# Fitting a minibinder to a flavodoxin-like domain

Exposed hydrophobic side chains with charged neighbours pose a mixed problem: a binder has to cover the oily surface without stranding polar groups away from water. This site on a flavodoxin-like domain-containing protein from Bacillota is such a case, with a phenylalanine-rich helix beside loops bearing lysine and arginine. All structures and binding outcomes here are computed predictions, not laboratory measurements.

Target sequence: MKTLIIYGTKYGCTEKCAKILSEKLTEEVELYNLKEVNDIDISDYDKVIIGGSVYIGKIRKEVTKFCLRKLNELKGKKVGLFICCMADGEAAEKQLNDVFPKELMTNAIAKENFGGEFIFNKMNFFDRFIVKKVSKTDTDQSNIHIENINRFAQLMNNV

The starting minibinder, 65 residues long: MSPEERRQMIIAALIRAFVRRLRREGYSPDEVLEIVRESVVEGFDVSLTEDEIFQTAREEARALQ

Folding the sequences together gives this model.
């Protein structure tokens, strides 16, 4: 049995979280970055984990395109969904519930926000401006939710 | 107002604020437009069209002359 983790990342935090998750899964795992590959054959995978960073209320569009393109095939898979976003509490829960197609959300075995990072020297001018204005910070921050990644992995391993 | 229309209005307001900040920091209108191209149009995954983004940035850069 094989597990696919497929993800969209802009500055690398989502990729970092995907790698951490893969180390906690018991089956063979393959990782694919959607920026590099936008159409992948999923027929050989029993479990498909889909994740992406959220930016101003939207998950990266390559993730949305993948979900819609493979929606019918994904219905036959054991699906896990994650986001990487710095919001907390109900705001994070709302973003998690809003950014994936409803059919996937309803049937997903695991759904979590893995948190995020702000690494300013990787960011372009606009993204730095947004983070400074919204988060009121000008220093690097890492808020990766390891407990959420662990809980997600447990759910995916037990199916 | 739809959630997508609200999102677009928020993004436009953020672009205007960004342009105003760059002009106050001394970037010329041409420099501002290039930064917007690199940081917003090419780096930003949003539903706004490229024309809408550039129109917003151009209007704000001119307003600060």

The binder's first helix lays Leu14, Ile15, Ala17, Phe18 and Arg21 across a target patch made of Phe125, Phe126, Phe129, Ile130 and Lys133, while its Arg7 and Ile11 meet the target loop around Ile56. From the second helix, Ser39, Val40 and Phe44 also gather around the target's Phe126.

Each candidate is made from the baseline, the best design so far, and compared with it. Mutations carry forward only when their candidate becomes the baseline.

## L14I and S39T

Predicted affinity with L14I and S39T is diminished versus the baseline. Binder Leu14 normally rests against the target's Phe126, Ile130 and Lys133, while binder Ser39 hydrogen-bonds with target Asn124 and the Phe125 backbone. Both replacements branch next to the backbone, which may crowd these contacts, but there is no reliable model of the complex and this candidate cannot separate the two effects.

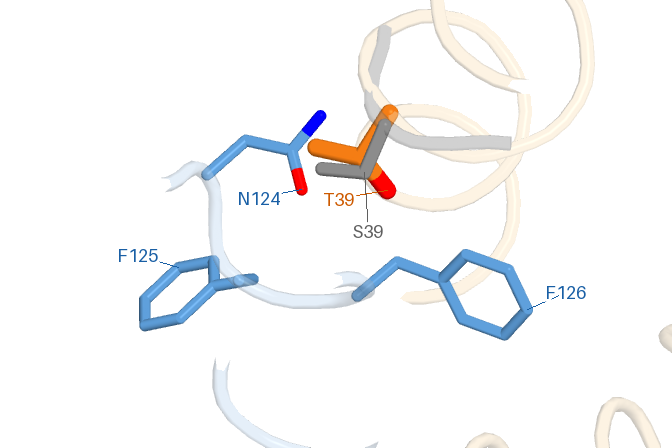
S39T beside target Asn124, Phe125 and Phe126, with the old side chain gray, the new one orange and target residues blue. Here and below, any dashes link polar atoms that lie close in one sampled model; the text goes by what most predictions agree on, which may be fewer bonds.

## R7K and V40L

R7K with V40L is predicted to be strongly unfavorable for binding. In the baseline, binder Arg7 hydrogen-bonds to the backbone of target Ile56 and lies against Lys58, and binder Val40 touches target Phe126. Lysine shortens one side chain and leucine enlarges the other. Either could disturb the fit, and the new contacts are too uncertain to say which.

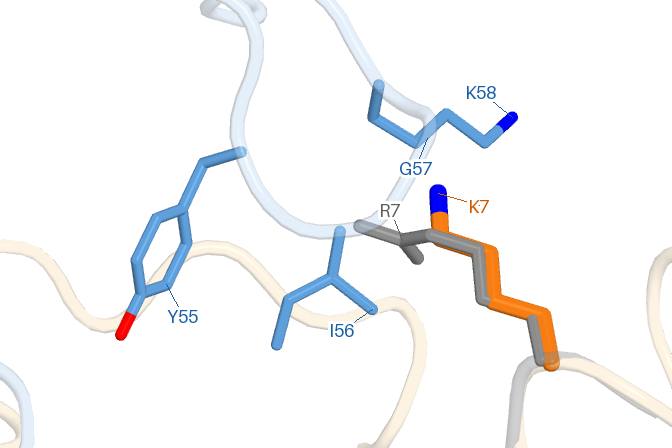
R7K, overlaid on the earlier design's pose, with target Tyr55, Ile56, Gly57 and Lys58.

## R7K

For R7K alone, the computed call is greatly weakened binding, so a large loss does not require V40L. Lysine keeps the positive charge but lacks arginine's flat guanidinium group. That group's reach and shape probably suit the target's Ile56 loop, although no dependable bound structure shows what lysine does instead.

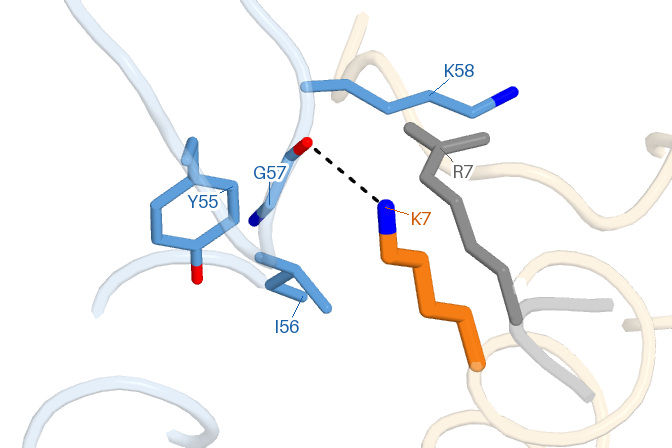
R7K with target Tyr55, Ile56, Gly57 and Lys58.

## L14I

Looking at L14I by itself, the predicted verdict on binding is unfavorable. Isoleucine matches leucine in size and is similarly hydrophobic, so shape is the likely issue. Moving the branch toward the backbone may spoil the fit among target Phe126, Ile130 and Lys133, though the binder's placement is unresolved.

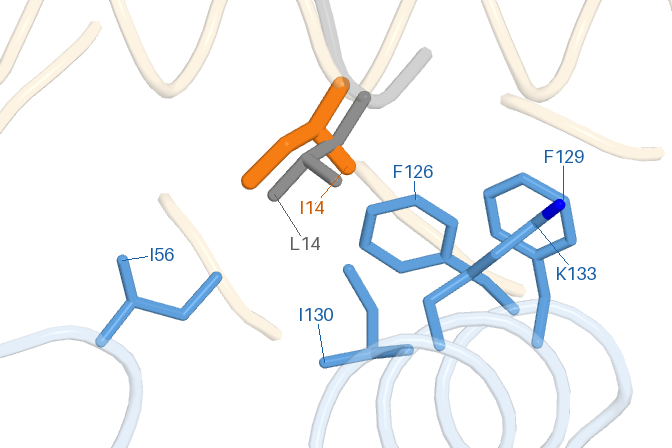
L14I with target Ile56, Phe126, Phe129, Ile130 and Lys133.

## I10T and L14F

Modelled binding after I10T and L14F is much weaker. Binder Ile10 has no consistent contact with the target, but threonine could make the first helix less stable. Phenylalanine at position 14 puts a rigid ring where leucine meets the target helix. With no trustworthy structure, both remain possible causes.

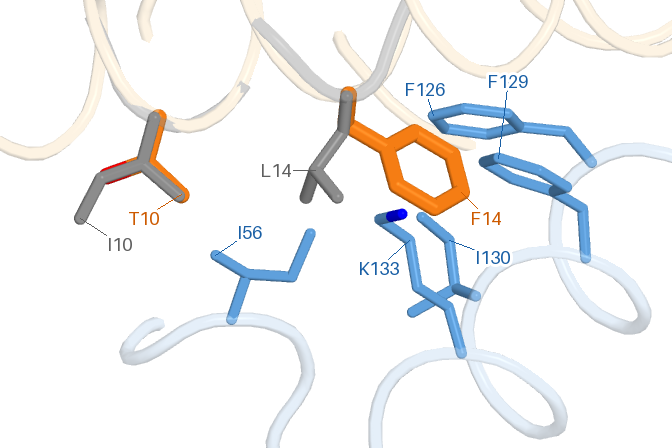
L14F and I10T, overlaid on the earlier design's pose, with target Ile56, Phe126, Phe129, Ile130 and Lys133.

## L14F

Here is the call for L14F alone: predicted binding is sharply down, even with binder Ile10 intact. Again the bound arrangement is unclear. Together with L14I, this suggests that the space beside target Phe126 and Ile130 suits leucine, taking a different branch poorly and a larger ring worse still.

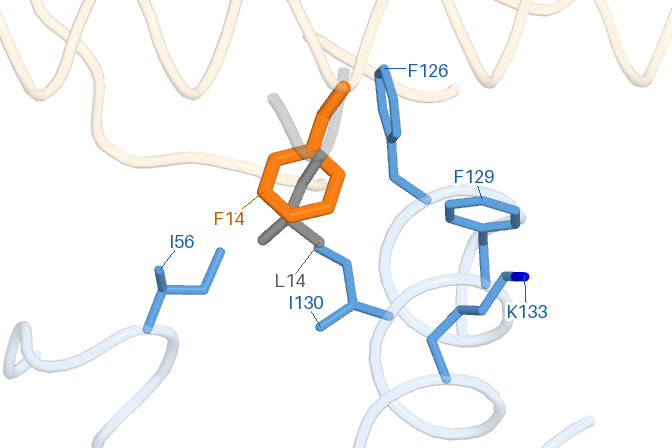
L14F with target Ile56, Phe126, Phe129, Ile130 and Lys133.

## A17T

A17T leaves predicted affinity greatly diminished versus the baseline. The methyl group of binder Ala17 sits against target Phe129, while the threonine variant cannot be placed reliably. Threonine adds bulk and a hydroxyl and is less comfortable in a helix, so it may keep the first helix from lying close to that ring.

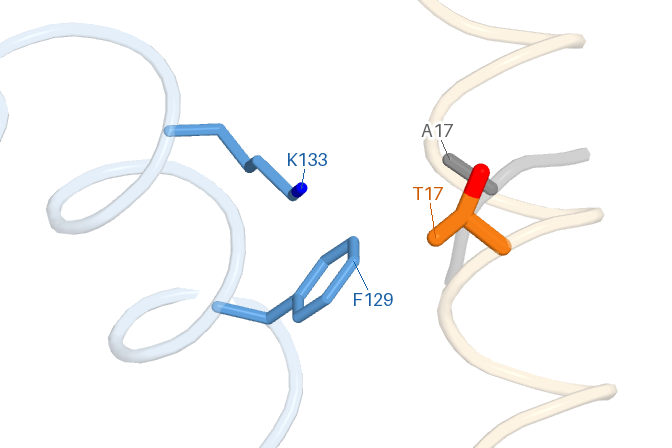
A17T with target Phe129 and Lys133.

## S39N and G43D

S39N with G43D is favorable for predicted binding, and this candidate becomes the baseline. The binder shifts on the target. Its Asn39 keeps serine's hydrogen bonds with target Asn124 and Phe125, but now leans on Phe125 instead of Phe126.

Binder Gly43 offers only a backbone hydrogen bond to target Lys10, whereas Asp43 forms salt bridges with the target's Lys10 and Arg60. A carboxylate between positive loop residues is a plausible source of the gain, but the mutations arrive together and neither can take the credit alone.

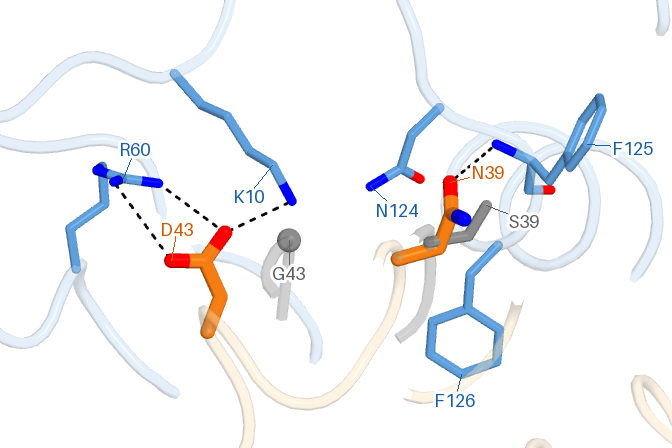
S39N and G43D with target Lys10, Arg60, Asn124, Phe125 and Phe126.

## D45N

For D45N, the computed call is weakened binding relative to the new baseline. Neither aspartate nor asparagine at this second-helix position holds a steady contact with the target, and binder Leu14 actually gains contact with target Ile130, so the contacts do not explain the loss. Removing a negative charge may reduce longer-range attraction to the target's basic loop.

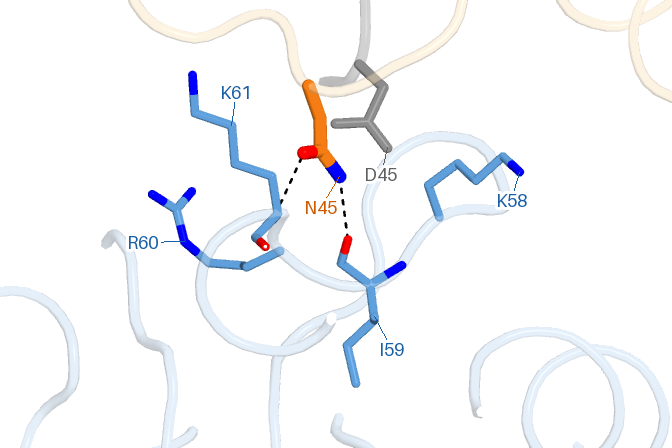
D45N, with the old binder overlaid on the new pose, near target Lys58, Ile59, Arg60 and Lys61.

## S47I

Looking at S47I, the predicted binding verdict is favorable, and the mutation joins the baseline. Binder Ser47 makes no lasting contact, but isoleucine reaches from the second helix to target Ile56 and Lys58. Nearby, binder Asp45 gains a salt bridge with target Lys61, and binder Val46 settles against the same lysine. Covering an isoleucine and a lysine's hydrocarbon stem probably helps anchor this stretch to the loop.

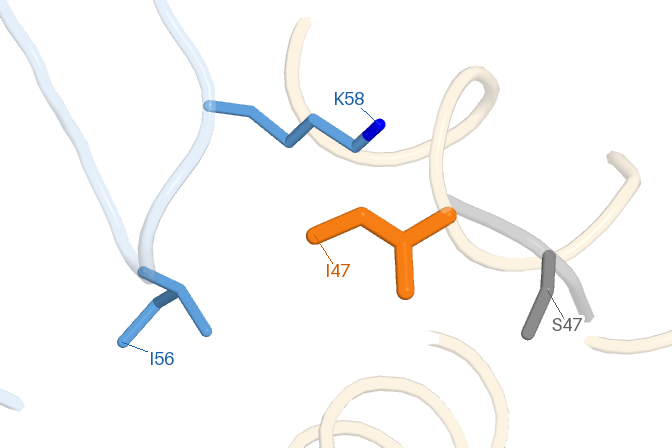
S47I, with the old binder overlaid on the new pose, beside target Ile56 and Lys58.

## F44Y

Binding after F44Y is predicted to be stronger, so this mutation also carries forward. Binder Phe44 contacts target Ile56, Phe126 and Ile130, whereas tyrosine lies against Tyr55 and Phe126 and hydrogen-bonds to Asp127. The likely benefit is a ring that stays in aromatic company while its hydroxyl finds a polar partner. Elsewhere, binder Ile11 moves from target Ile56 to Phe126, and binder Ala17 picks up target Lys133.

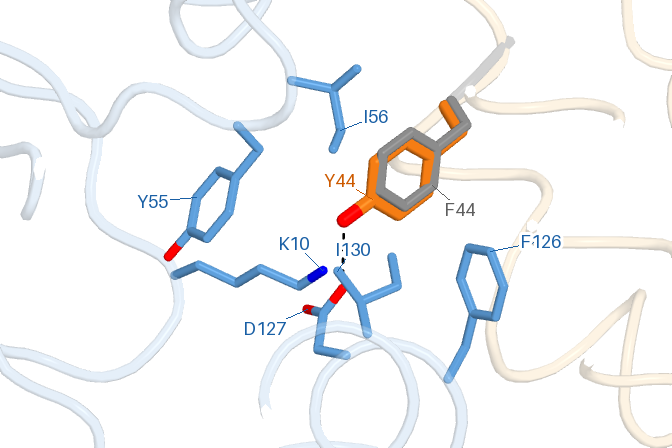
F44Y with target Lys10, Tyr55, Ile56, Phe126, Asp127 and Ile130.

## R21E

Here is the call for R21E: predicted binding is about flat, and the baseline keeps Arg21. That arginine lies along target Phe129, which glutamate only grazes, and binder Ala17 loses its contact with target Lys133. Since even a charge reversal changes so little, this first-helix position probably contributes little overall.

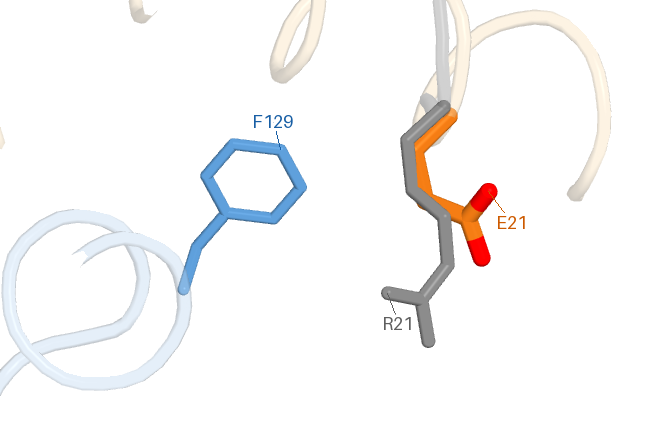
R21E with target Phe129.

## V40W and I47M

With V40W and I47M, predicted affinity is greatly diminished. Binder Val40 touches target Phe126 and binder Ile47 covers target Ile56 and Lys58, but neither replacement keeps a steady contact. Binder Arg7 also loses target Ile56 and Gly57, and new contacts, including a salt bridge from binder Asp45 to target Lys58, apparently fail to compensate. Tryptophan may be too bulky, or methionine too flexible, but their effects are not separated.

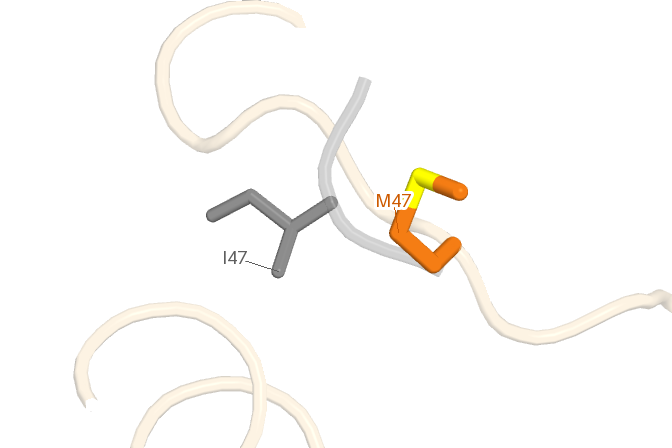
I47M, with the old binder overlaid on the new pose and no target residue close enough to draw.

## R7M and R21D

R7M with R21D is unfavorable for modelled binding. Binder Arg7 spans target Ile56, Gly57 and Lys58, despite that lysine's like charge, while methionine touches only Ile56. Binder Asp21 merely brushes target Phe129 and Lys133. Binder Tyr44 gains target Ile130, and binder Ala17 loses target Lys133. The earlier R7K and R21E results make the loss of Arg7 the likelier cause, though aspartate could also destabilize the helix.

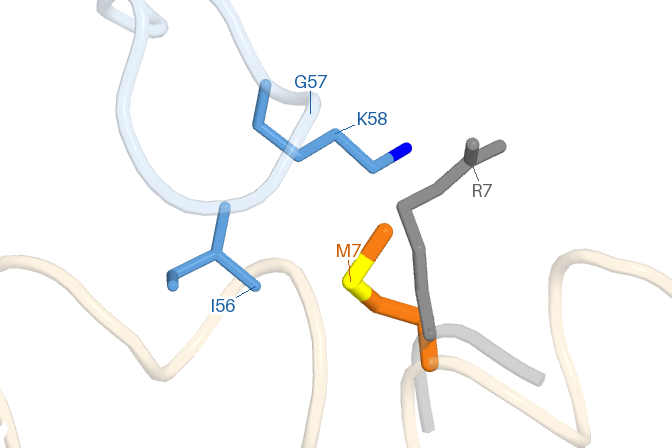
R7M with target Ile56, Gly57 and Lys58.

## F18G

For F18G, the computed call is severely weakened binding. Binder Phe18 nests among target Phe125, Phe126 and Phe129, whereas glycine hardly reaches the first two. The binder shifts, and its Ile11 and Ile15 both lose target Phe126, although other contacts form, such as binder Arg21 against target Phe125. Removing the ring probably hollows out the interface, and glycine may loosen the first helix too.

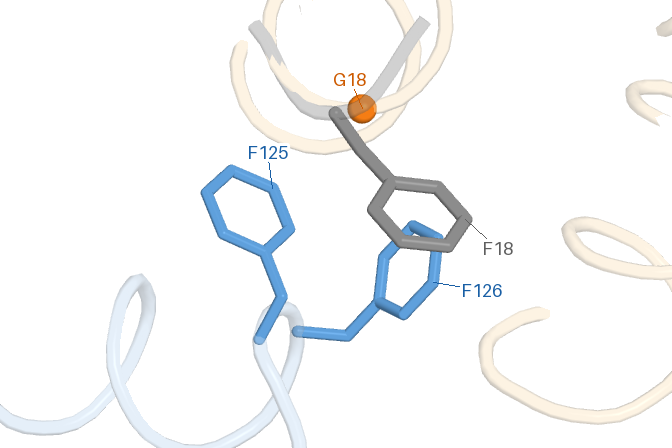
F18G, with the old binder overlaid on the new pose, beside target Phe125 and Phe126.

## E42Q

Looking at E42Q, the predicted binding verdict is roughly neutral, and Glu42 stays in the baseline. Both glutamate and glutamine at this second-helix position hydrogen-bond to target Lys61 through the binder's backbone. That may be why removing the side chain's charge matters so little.

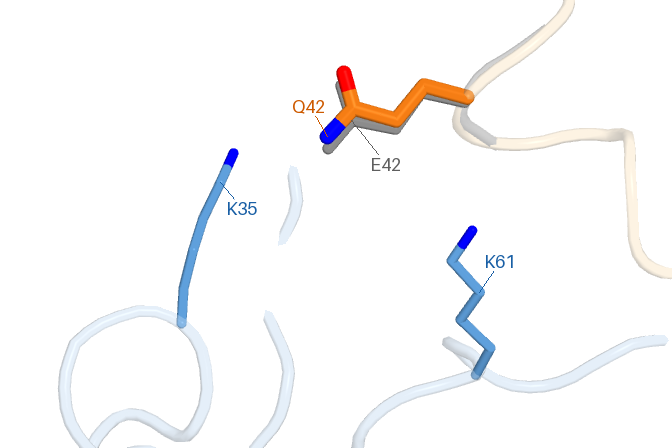
E42Q with target Lys35 and Lys61.

## F18L and D45T

Binding after F18L and D45T is expected to be much weaker. Leucine is hydrophobic but lacks the broad face that binder Phe18 presents to the target's phenylalanines, and threonine cannot reproduce the salt bridge from binder Asp45 to target Lys61. Both losses could matter, but the complex is too uncertain to show the new contacts or divide the blame.

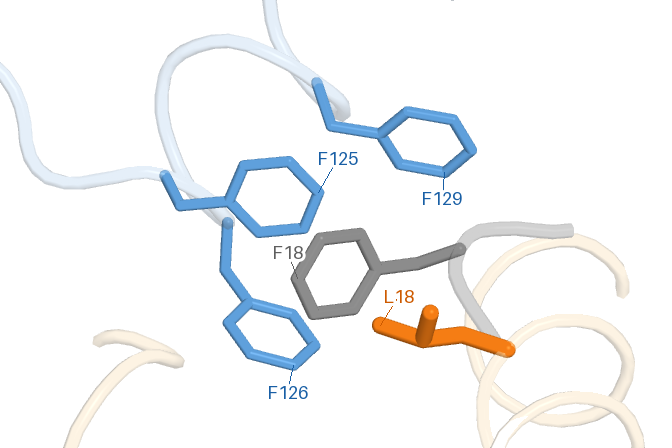
F18L with target Phe125, Phe126 and Phe129.

## The design with S39N, G43D, F44Y and S47I

The best design overall carries S39N, G43D, F44Y and S47I, all in the second helix. It is predicted to bind far better than the start, and its interface is modelled with confidence.

Final sequence: MSPEERRQMIIAALIRAFVRRLRREGYSPDEVLEIVRENVVEDYDVILTEDEIFQTAREEARALQ

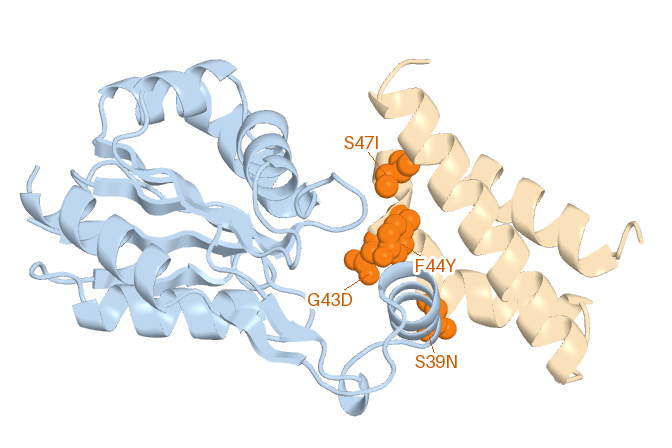
The whole final complex, with the target pale blue, the binder pale orange and the side chains that differ from the start as orange spheres.

## What this target wants from a binder

The predictions favor a closely fitted hydrophobic face against the target's Phe125, Phe126, Phe129 and Ile130. On the binder's first helix, that means an aromatic ring at 18, leucine at 14 and a small alanine at 17, with Ile11 and Ile15 alongside. Arginine is the preferred residue at binder position 7, where positive charge alone does not seem to satisfy the target's Ile56 loop.

On the second helix, they favor tyrosine at 44 to reach target Asp127, and isoleucine at 47 to cover target Ile56 and Lys58. Binder Asn39 and Asp43 are favored as a pair, the first beside target Asn124 and the second bridging target Lys10 and Arg60. Aspartate at binder position 45, facing target Lys61, is worth keeping, while position 21 tolerates glutamate and 42 tolerates glutamine.

In the binder, the predictions argue against reshaping Leu14, putting threonine at 17, stripping the ring from Phe18, exchanging Arg7 for lysine or neutralizing Asp45. They also disfavor tryptophan at 40 combined with methionine at 47. At this site, a hydrophobic side chain appears to help only when its shape fits the space available.